# Mutational analysis of a nanobody against an EfeO-type cupredoxin-like domain

A methionine on a β-strand marked the site examined on the target, an EfeO-type cupredoxin-like domain-containing protein from the Terrabacteria group. The binder was a 126-residue nanobody (VHH). All structures and changes in binding described here came from computation, and none was measured.

Target sequence: MEETAENVAFTQTSLTAPAGQGFAIQFANKDSGTQHNIEIKKPDGSDAFKGEIFAGPGERTYSVPPLAAGTYPFVCTVHPTSMMGTLTVK

Starting nanobody: DVQLVESGGGLVQAGGSLRVSCAASGRTLKTATVGWFRQAPGKEREFVAAIFWFFGNTYYADSVKGRFTISRDSAKNTVYLQMNSLKPEDTAVYYCAAGELLDRRRVYSEDFYDYWGQGTQVTVSS

Structure prediction before any mutation:
């Protein structure tokens, strides 16, 4: 699946993944000189996954381990008040 | 899937305060966006406030900013709207709404929310 950071925003705020299967996120950071990542939270507040933070422009492939079915908030660790979305695992 | 019940509406004098509540049952609001909307007689329903439950971010319509505060109580699966410095123009039916997604650009739109309560009447006398 793909996600992009541009203008200090995620271009997709709704992502979907299959339950019980690991998946890859192809993350493109288009913001030159600005650090971004993807951090996926479990509903209880702990991390399900935290991607490497890196400055744009560039790309990273995040290998996310299998997740149980549910709704997982995600955020950019560097911009937690402005960059967030929802991962639906089903 | 989730049921929302508003309470706490009533009659209050201008300048007064009132707190309305939105209790959810069926499932938790921990990953939800919860919003308040209001509809005055003869007007379209309008955005008032929203909260991203998980992250705690809050959003307000300009007309209520500085007077209204949205908050949450995890133990009660409940969202509150504290309304201070009330004006006759705040008279409306107040609706609680919940959506499963987090998108700050869309919190103002009714179509972003999947579940709605039946509303509670707030009347502000002059």
């Amino acid at each position: 699946m793909e996600e992009t950071a541009e203008n200090v925003a995620f271009t997709q705020t709704s992502l979907t993944a299959p339950a019980g299967q690991g998946f890859a996120i192809q993350f493109a950071n288009k913001d030159s000189g600005t650090q971004h990542n993807i951090e996926i939270k479990k509903p209880d507040g702990s991390d399900a996954f935290k991607g490497e933070i890196f400055a744009g422009p560039g790309e990273r492939t995040y290998s996310v381990p299998p997740l149980a079915a549910g709704t997982y908030p995600f955020v950019c660790t560097v911009h937690p008040t402005s960059m967030m979305g929802t991962l639906t695992v089903k | 899937d989730v049921q929302l019940v508003e309470s706490g509406g009533g009659l209050v004098q201008a300048g007064g305060s009132l707190r309305v509540s939105c209790a959810a049952s069926g499932r938790t609001l921990k990953t939800a966006t919860v919003g308040w909307f209001r509809q005055a007689p003869g007007k379209e329903r309008e955005f008032v406030a929203a909260i991203f439950w998980f992250f705690g971010n809050t959003y307000y319509a300009d007309s209520v900013k500085g007077r209204f505060t949205i908050s949450r109580d995890s133990a009660k699966n409940t969202v509150y709207l504290q309304m201070n410095s009330l004006k006759p123009e705040d008279t409306a039916v107040y609706y609680c709404a919940a959506g499963e997604l987090l998108d700050r650009r869309r919190v103002y739109s009714e179509d972003f929310y999947d579940y709605w309560g039946q509303g509670t009447q707030v009347t502000v006398s002059s």

Residues were numbered sequentially along each chain, without an antibody numbering scheme. In the starting model, the nanobody's CDR2 loop covered target strand residues Pro73, Val75 and Met84 and reached the loop around Pro43. CDR1 met target Thr71 and Pro73, while CDR3 lay against target Thr13, Ser14, Ser82, Gly85 and Thr86. Each candidate was built from and compared with the template, meaning the best design up to that point.

## 1. T31V

T31V replaced the hydroxyl of CDR1 Thr31, a residue resting against target Thr71 and Pro73, with a methyl group. The predicted consequence was greatly weakened binding. The candidate could not be placed reliably on the target. Because valine nearly matches threonine in shape, the hydroxyl may have mattered to the loop or its surroundings.

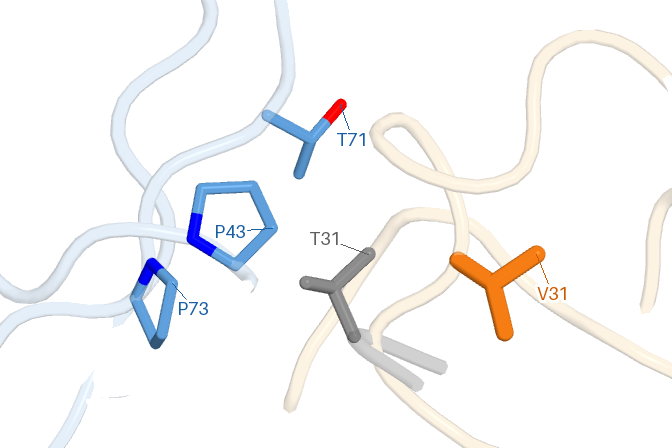
T31V beside target Pro43, Thr71 and Pro73, with the old side chain in gray, the new one in orange and target residues in blue. In every panel, a dashed line is a polar contact in that particular model; the text follows the consensus of the predictions, so the two can differ.

## 2. L102N+R105K

L102N+R105K altered CDR3, where Leu102 lay on target Gly85 and made a backbone hydrogen bond to target Thr86, and Arg105 grazed target Phe10. On computational assessment, the pair seemed to hurt binding severely. No dependable arrangement of the complex emerged. Loss of the nonpolar leucine was a plausible cause, but this candidate did not separate the mutations.

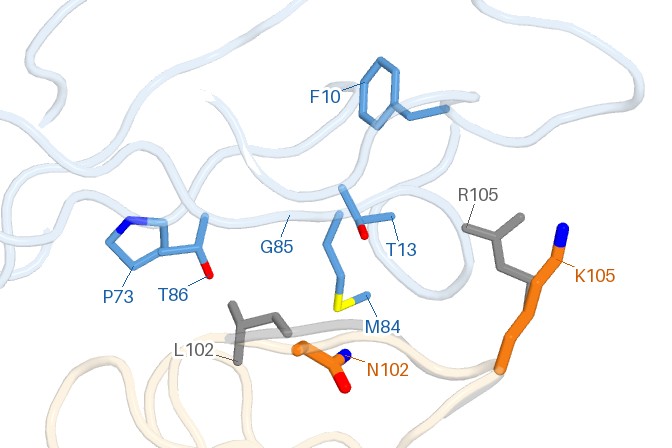
L102N+R105K superposed on the template's pose, near target Phe10, Thr13, Gly85 and Thr86.

## 3. F54V

F54V removed the ring of CDR2 Phe54, which contacted target Lys41, Pro43, Gly45 and Pro73. The predicted effect on binding, judged against the template, was a large reduction. The binding mode became uncertain. Valine was probably too short to bridge the target's loop and the neighbouring strand as the ring had done.

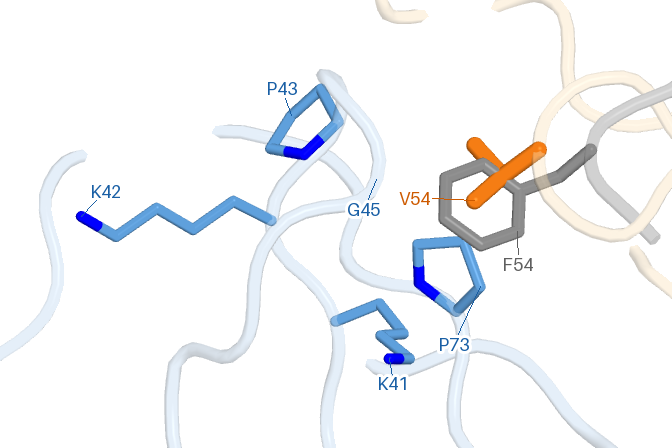
F54V with target Lys41, Pro43, Gly45 and Pro73.

## 4. F54Y+L102N

F54Y+L102N added a hydroxyl to the binder ring lying between target Pro43 and Pro73, and put an amide in place of the leucine on target Gly85. The computed affinity trailed that of the template by a wide margin. The model gave no trustworthy contacts, and with L102N also present, tolerance for tyrosine remained undetermined.

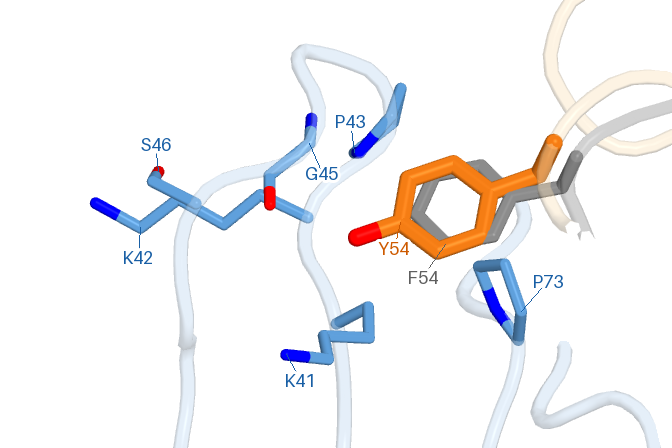
F54Y with target Lys41, Pro43, Gly45, Ser46 and Pro73.

## 5. T31V+L102F

T31V+L102F combined the CDR1 mutation beside target Thr71 and Pro73 with an aromatic replacement for the CDR3 leucine on target Gly85. This candidate was predicted to bind the target far worse, and its position was unresolved. T31V alone had already been very unfavorable, so little could be concluded about phenylalanine.

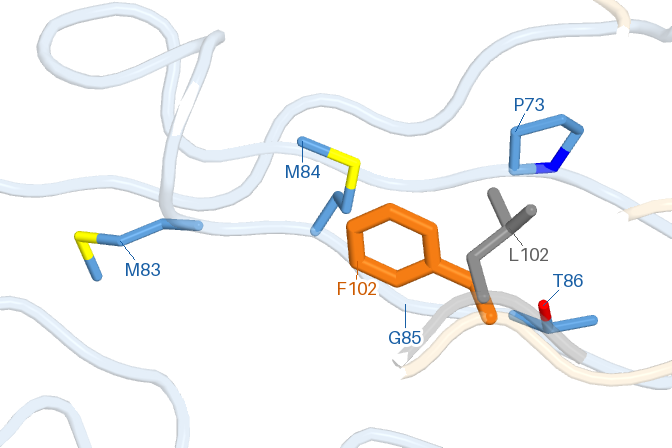
L102F superposed on the template's pose, near target Pro73, Met84, Gly85 and Thr86.

## 6. T31S

T31S kept the hydroxyl of binder Thr31 but removed a methyl group from this neighbour of target Thr71 and Pro73. With this mutation, the modelled association deteriorated sharply, leaving no well-defined complex. Taken with T31V, the result suggested that threonine's hydroxyl and methyl both contributed, since neither substitute could stand in for it.

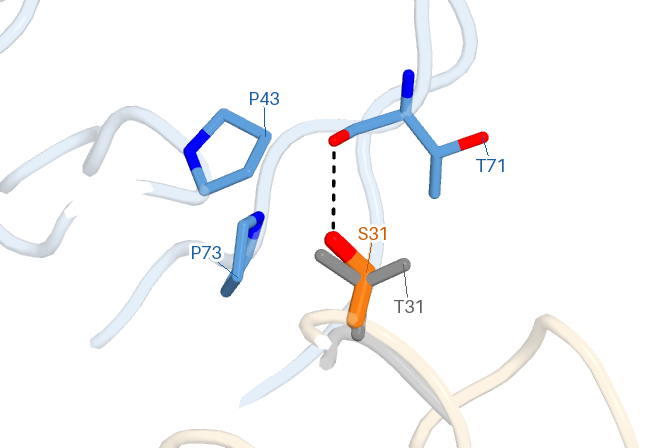
T31S with target Pro43, Thr71 and Pro73.

## 7. F52Y+L101V

F52Y+L101V added a hydroxyl to CDR2 Phe52, which lay on target Met84, and shortened CDR3 Leu101, which touched target Ser14 and Thr86. The consequence was much weaker predicted binding. New contacts could not be assigned. A polar group beside the methionine, reduced reach in CDR3, or both could have been responsible.

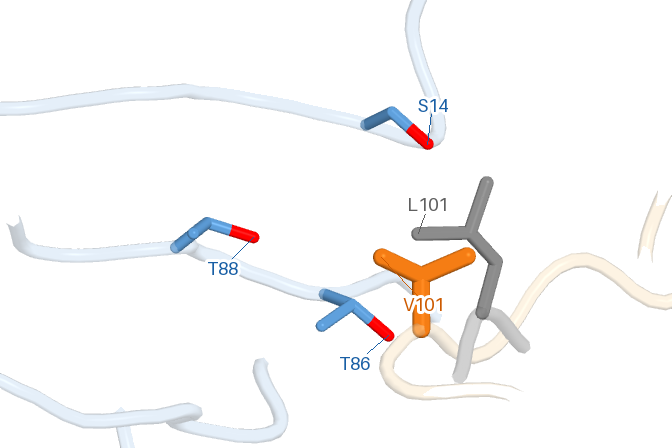
L101V with target Ser14, Thr86 and Thr88.

## 8. F54E

F54E substituted a carboxylate for the CDR2 ring that met target Lys41, Pro43, Gly45 and Pro73. In the prediction, this appeared to harm binding greatly, and no convincing orientation was found. Any attraction to target Lys41 was presumably too small to repay the loss of a broad nonpolar surface.

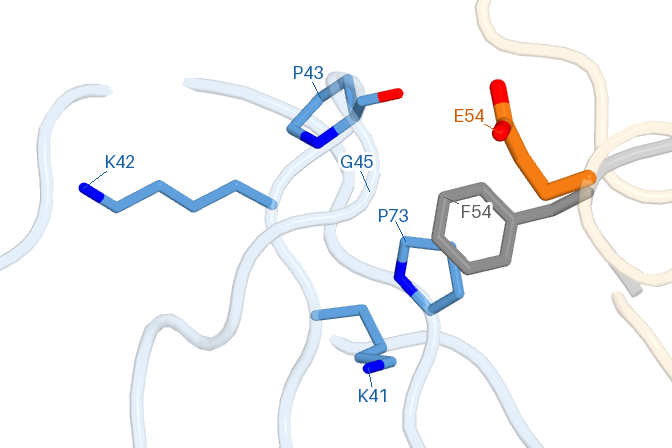
F54E superposed on the template's pose, near target Lys41, Lys42, Pro43 and Pro73.

## 9. F55T

F55T placed a small polar residue at CDR2 Phe55, which covered target Pro73, Val75 and Met84. Relative to the template, the computed effect was a steep reduction in binding. The nanobody lacked a reliable placement. Those target side chains formed a hydrophobic patch that threonine was probably too small and too polar to shield from water.

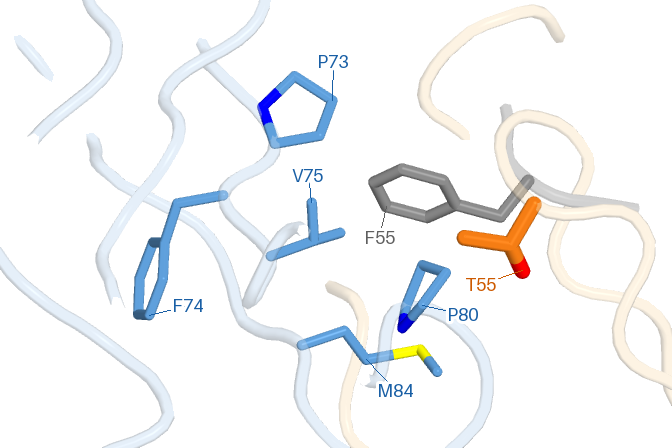
F55T with target Pro73, Val75 and Met84.

## 10. K30I

K30I exchanged CDR1 Lys30, only marginally in contact with target Pro43, for a branched hydrophobic residue. The predicted affinity fell far below that of the template, which was still the starting design. The geometry of the complex was uncertain, and the faint original contact did not explain so large a loss.

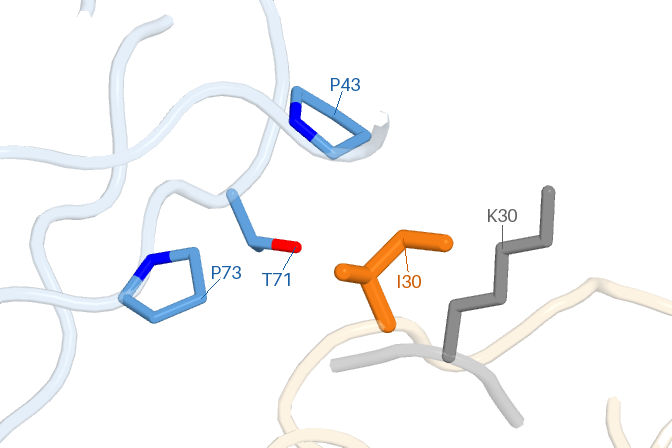
K30I with target Pro43, Thr71 and Pro73.

## 11. L102I

L102I moved the side-chain branch of CDR3 Leu102, the residue lying on target Gly85 and bonded through the backbone to target Thr86. This candidate was predicted to bind the target better and became the template.

Binder Ile102 kept those interactions and also reached target Pro73, while binder Thr31 lost its contact with target Thr71. Branching closer to the backbone may have fitted the surface beside the glycine more closely. It also favors an extended backbone, which could have supported the hydrogen bond.

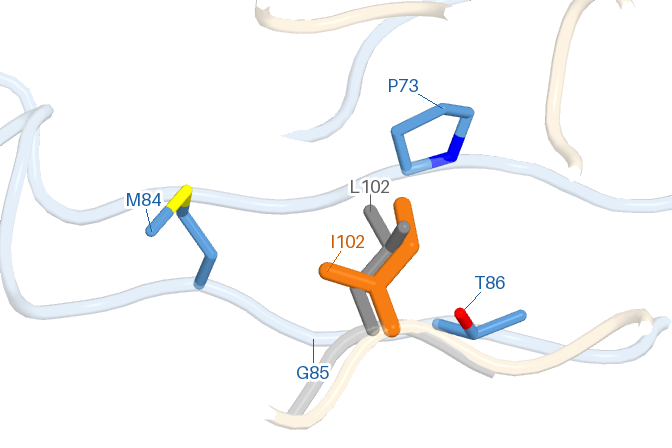
L102I with target Pro73, Met84, Gly85 and Thr86.

## 12. R105A

R105A truncated CDR3 Arg105, which in the new template only brushed target Phe10 and Thr13. With alanine there, the predicted association worsened greatly. Binder Ala105 made no persistent contact with the target. Such light contacts hardly accounted for the result, and a role for arginine in loop shape or charge balance remained conjectural.

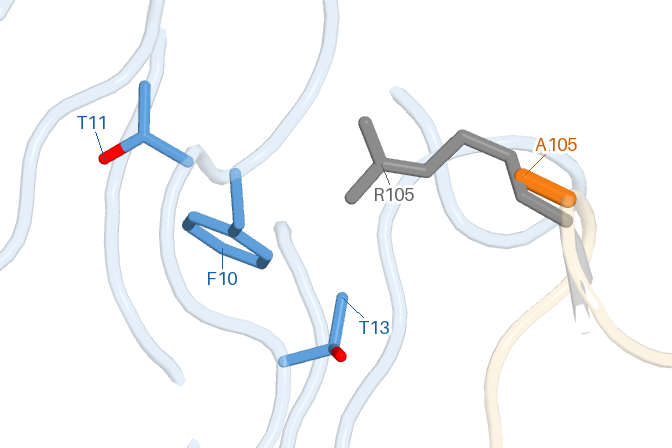
R105A with target Phe10, Thr11 and Thr13.

## 13. L101F+R104S

L101F+R104S enlarged CDR3 Leu101, then resting on target Thr86, and shortened CDR3 Arg104, which leaned on target Ser82. The computed consequence was severely weakened binding, without a credible model of the complex. Either the bulkier ring or the removal of the long, charged side chain could have disturbed CDR3.

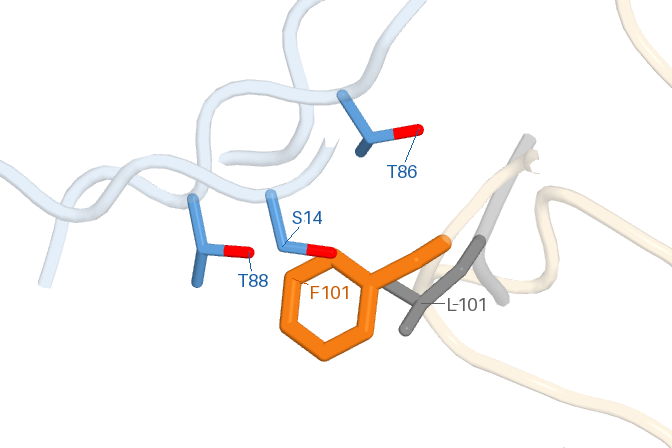
The L101F mutation of this pair, with target Ser14, Thr86 and Thr88.

## 14. L101F

L101F alone replaced the binder leucine on target Thr86. By prediction it seemed to hurt binding, although less than the preceding pair had. Binder Phe101 still lay against target Thr86 but gained no new partner, suggesting that the ring added bulk without improving the fit. The comparison also implied that R104S had contributed to the larger loss.

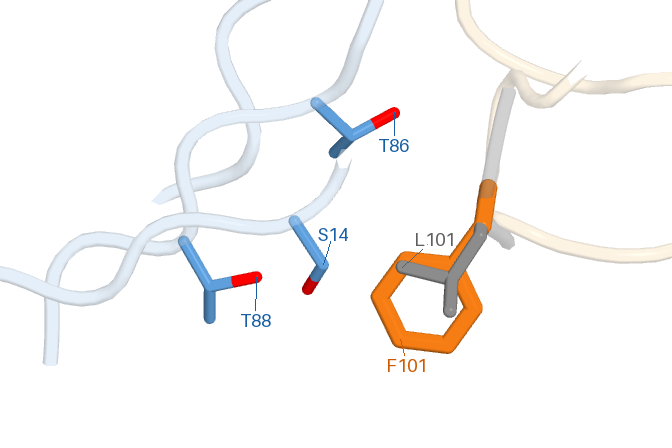
L101F with target Ser14, Thr86 and Thr88.

## 15. I102N

I102N introduced an amide at CDR3 Ile102, which contacted target Pro73 and Gly85 and held the backbone hydrogen bond to target Thr86. The modelled effect, compared with the template, was a large drop in binding. No binding mode could be established. Although asparagine could in principle form the same backbone bond, a nonpolar side chain appeared necessary to seat this segment.

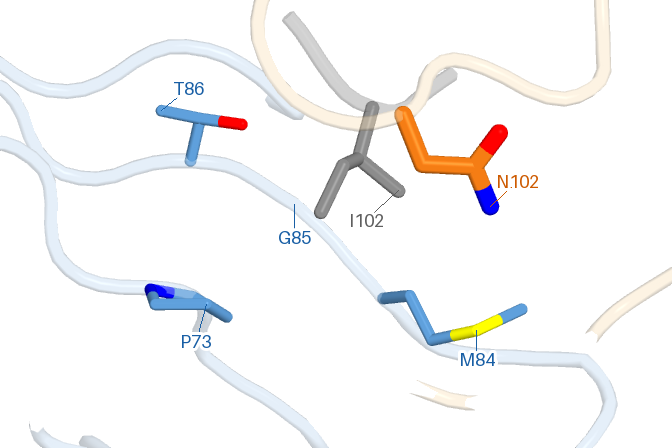
I102N superposed on the template's pose, near target Pro73, Gly85 and Thr86.

## 16. F54K

F54K put a flexible, positively charged chain in place of the CDR2 ring spanning target Lys41, Pro43, Gly45 and Pro73. The expected affinity lagged far behind the template's, and the interface was poorly defined. Repulsion from target Lys41 or Lys42 was possible, but loss of the ring more simply explained why valine, glutamate and lysine all fared badly.

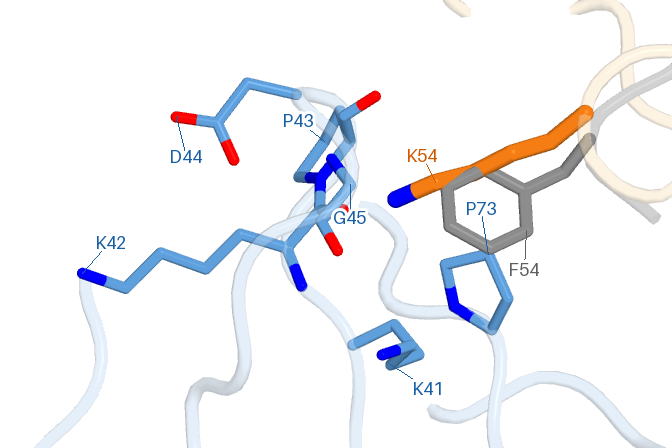
F54K superposed on the template's pose, near target Lys41, Lys42, Pro43, Asp44 and Pro73.

## 17. T28S+W53F

T28S+W53F reduced the size of CDR1 Thr28 and CDR2 Trp53, neither of which touched the target consistently. The resulting nanobody was predicted to bind better and, still carrying L102I, became the template.

Binder Ser28 and Phe53 likewise made no lasting target contact, so the contacts did not explain the gain. An indirect effect on loop conformation was conceivable, as position 53 lay between binder Phe52 and Phe54, but neither mutation could be credited individually.

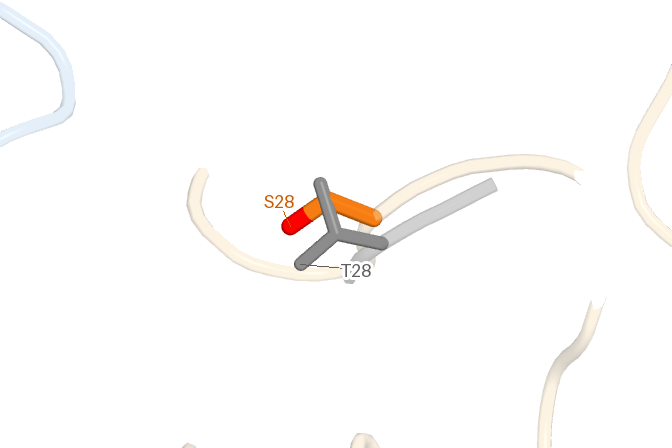
T28S, with no target residue near enough to be drawn.

## 18. F55I+N57F

F55I+N57F removed the CDR2 ring over target Pro73, Val75 and Met84 and introduced one at binder Asn57, which also touched the methionine. With both mutations, the computed association deteriorated drastically, and the nanobody's placement was doubtful. The loss was consistent with a need for the ring at position 55, as F55T had suggested, although N57F may also have been harmful.

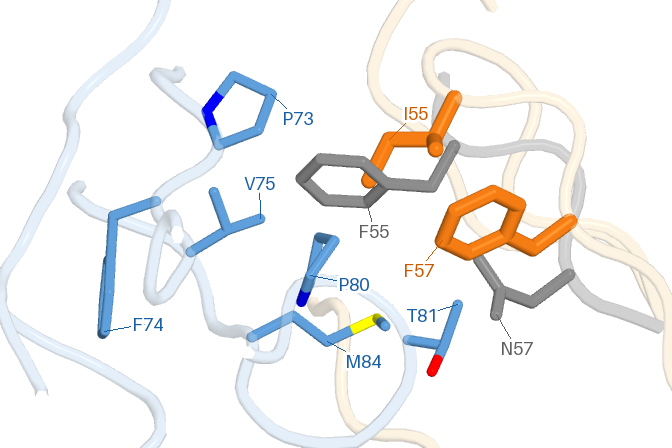
F55I+N57F with target Pro73, Val75, Thr81 and Met84.

## 19. D103K

D103K reversed the charge of CDR3 Asp103, which lay against target Thr13 and formed a hydrogen bond with it. The predicted consequence was a major weakening of binding. No reliable contacts could be described. The lysine side chain, being longer and unable to accept a hydrogen bond when charged, probably could not reproduce the aspartate's interaction.

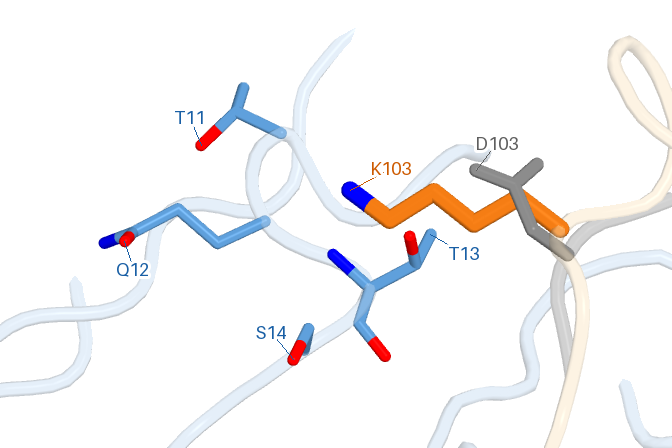
D103K superposed on the template's pose, near target Thr11, Gln12, Thr13 and Ser14.

## Final design

The best design overall was candidate 17, which carried T28S+W53F+L102I relative to the starting nanobody.

Final sequence: DVQLVESGGGLVQAGGSLRVSCAASGRSLKTATVGWFRQAPGKEREFVAAIFFFFGNTYYADSVKGRFTISRDSAKNTVYLQMNSLKPEDTAVYYCAAGELIDRRRVYSEDFYDYWGQGTQVTVSS

It was predicted to bind far better than the starting design, and its interface was modelled with confidence. Most original contacts persisted. Binder Ile102 had gained target Pro73, and binder Lys30 and Thr31 both rested on target Pro43. Binder Asn57 still touched target Met84 but lacked its initial hydrogen bond to the backbone of target Thr81.

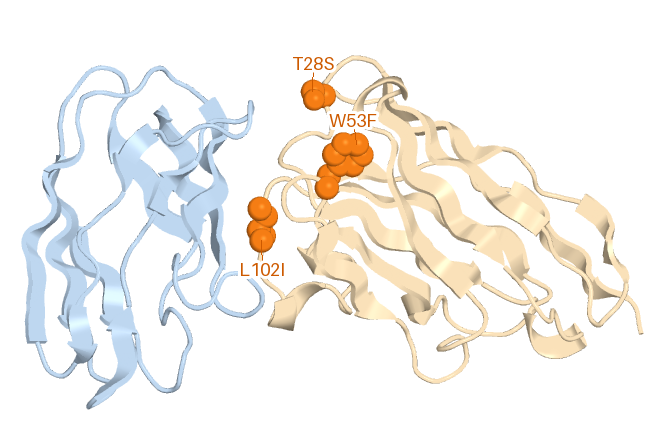
The whole final complex, with the target in pale blue, the binder in pale orange and the side chains changed by T28S+W53F+L102I as orange spheres.

## What the target wants from a binder

The predictions favored aromatic coverage of the target's nonpolar surface by CDR2. Binder Phe54 spanned target Pro43 and Pro73, binder Phe55 covered target Pro73, Val75 and Met84, and binder Phe52 and Asn57 flanked the methionine. Small or charged residues at position 54 and threonine at 55 were strongly disfavored. Positions 52 and 57 were changed only alongside others, so their requirements were less certain.

In CDR3, the predictions favored an aliphatic residue at 102, with isoleucine ahead of leucine and asparagine far behind, accompanied by the backbone hydrogen bond to target Thr86. They preferred leucine to phenylalanine at 101 and aspartate to lysine at 103, opposite target Thr13. Arginine at 104 was probably also worth keeping.

At the periphery, they favored retaining binder Thr31, for which even close analogues were poor substitutes, along with Lys30 and Arg105, whose light contacts did not make them safe to replace. Large changes in size, polarity or charge at the interface were best avoided. The predicted gains came only from conservative mutations: an isomeric exchange within the interface and a pair of smaller side chains outside it.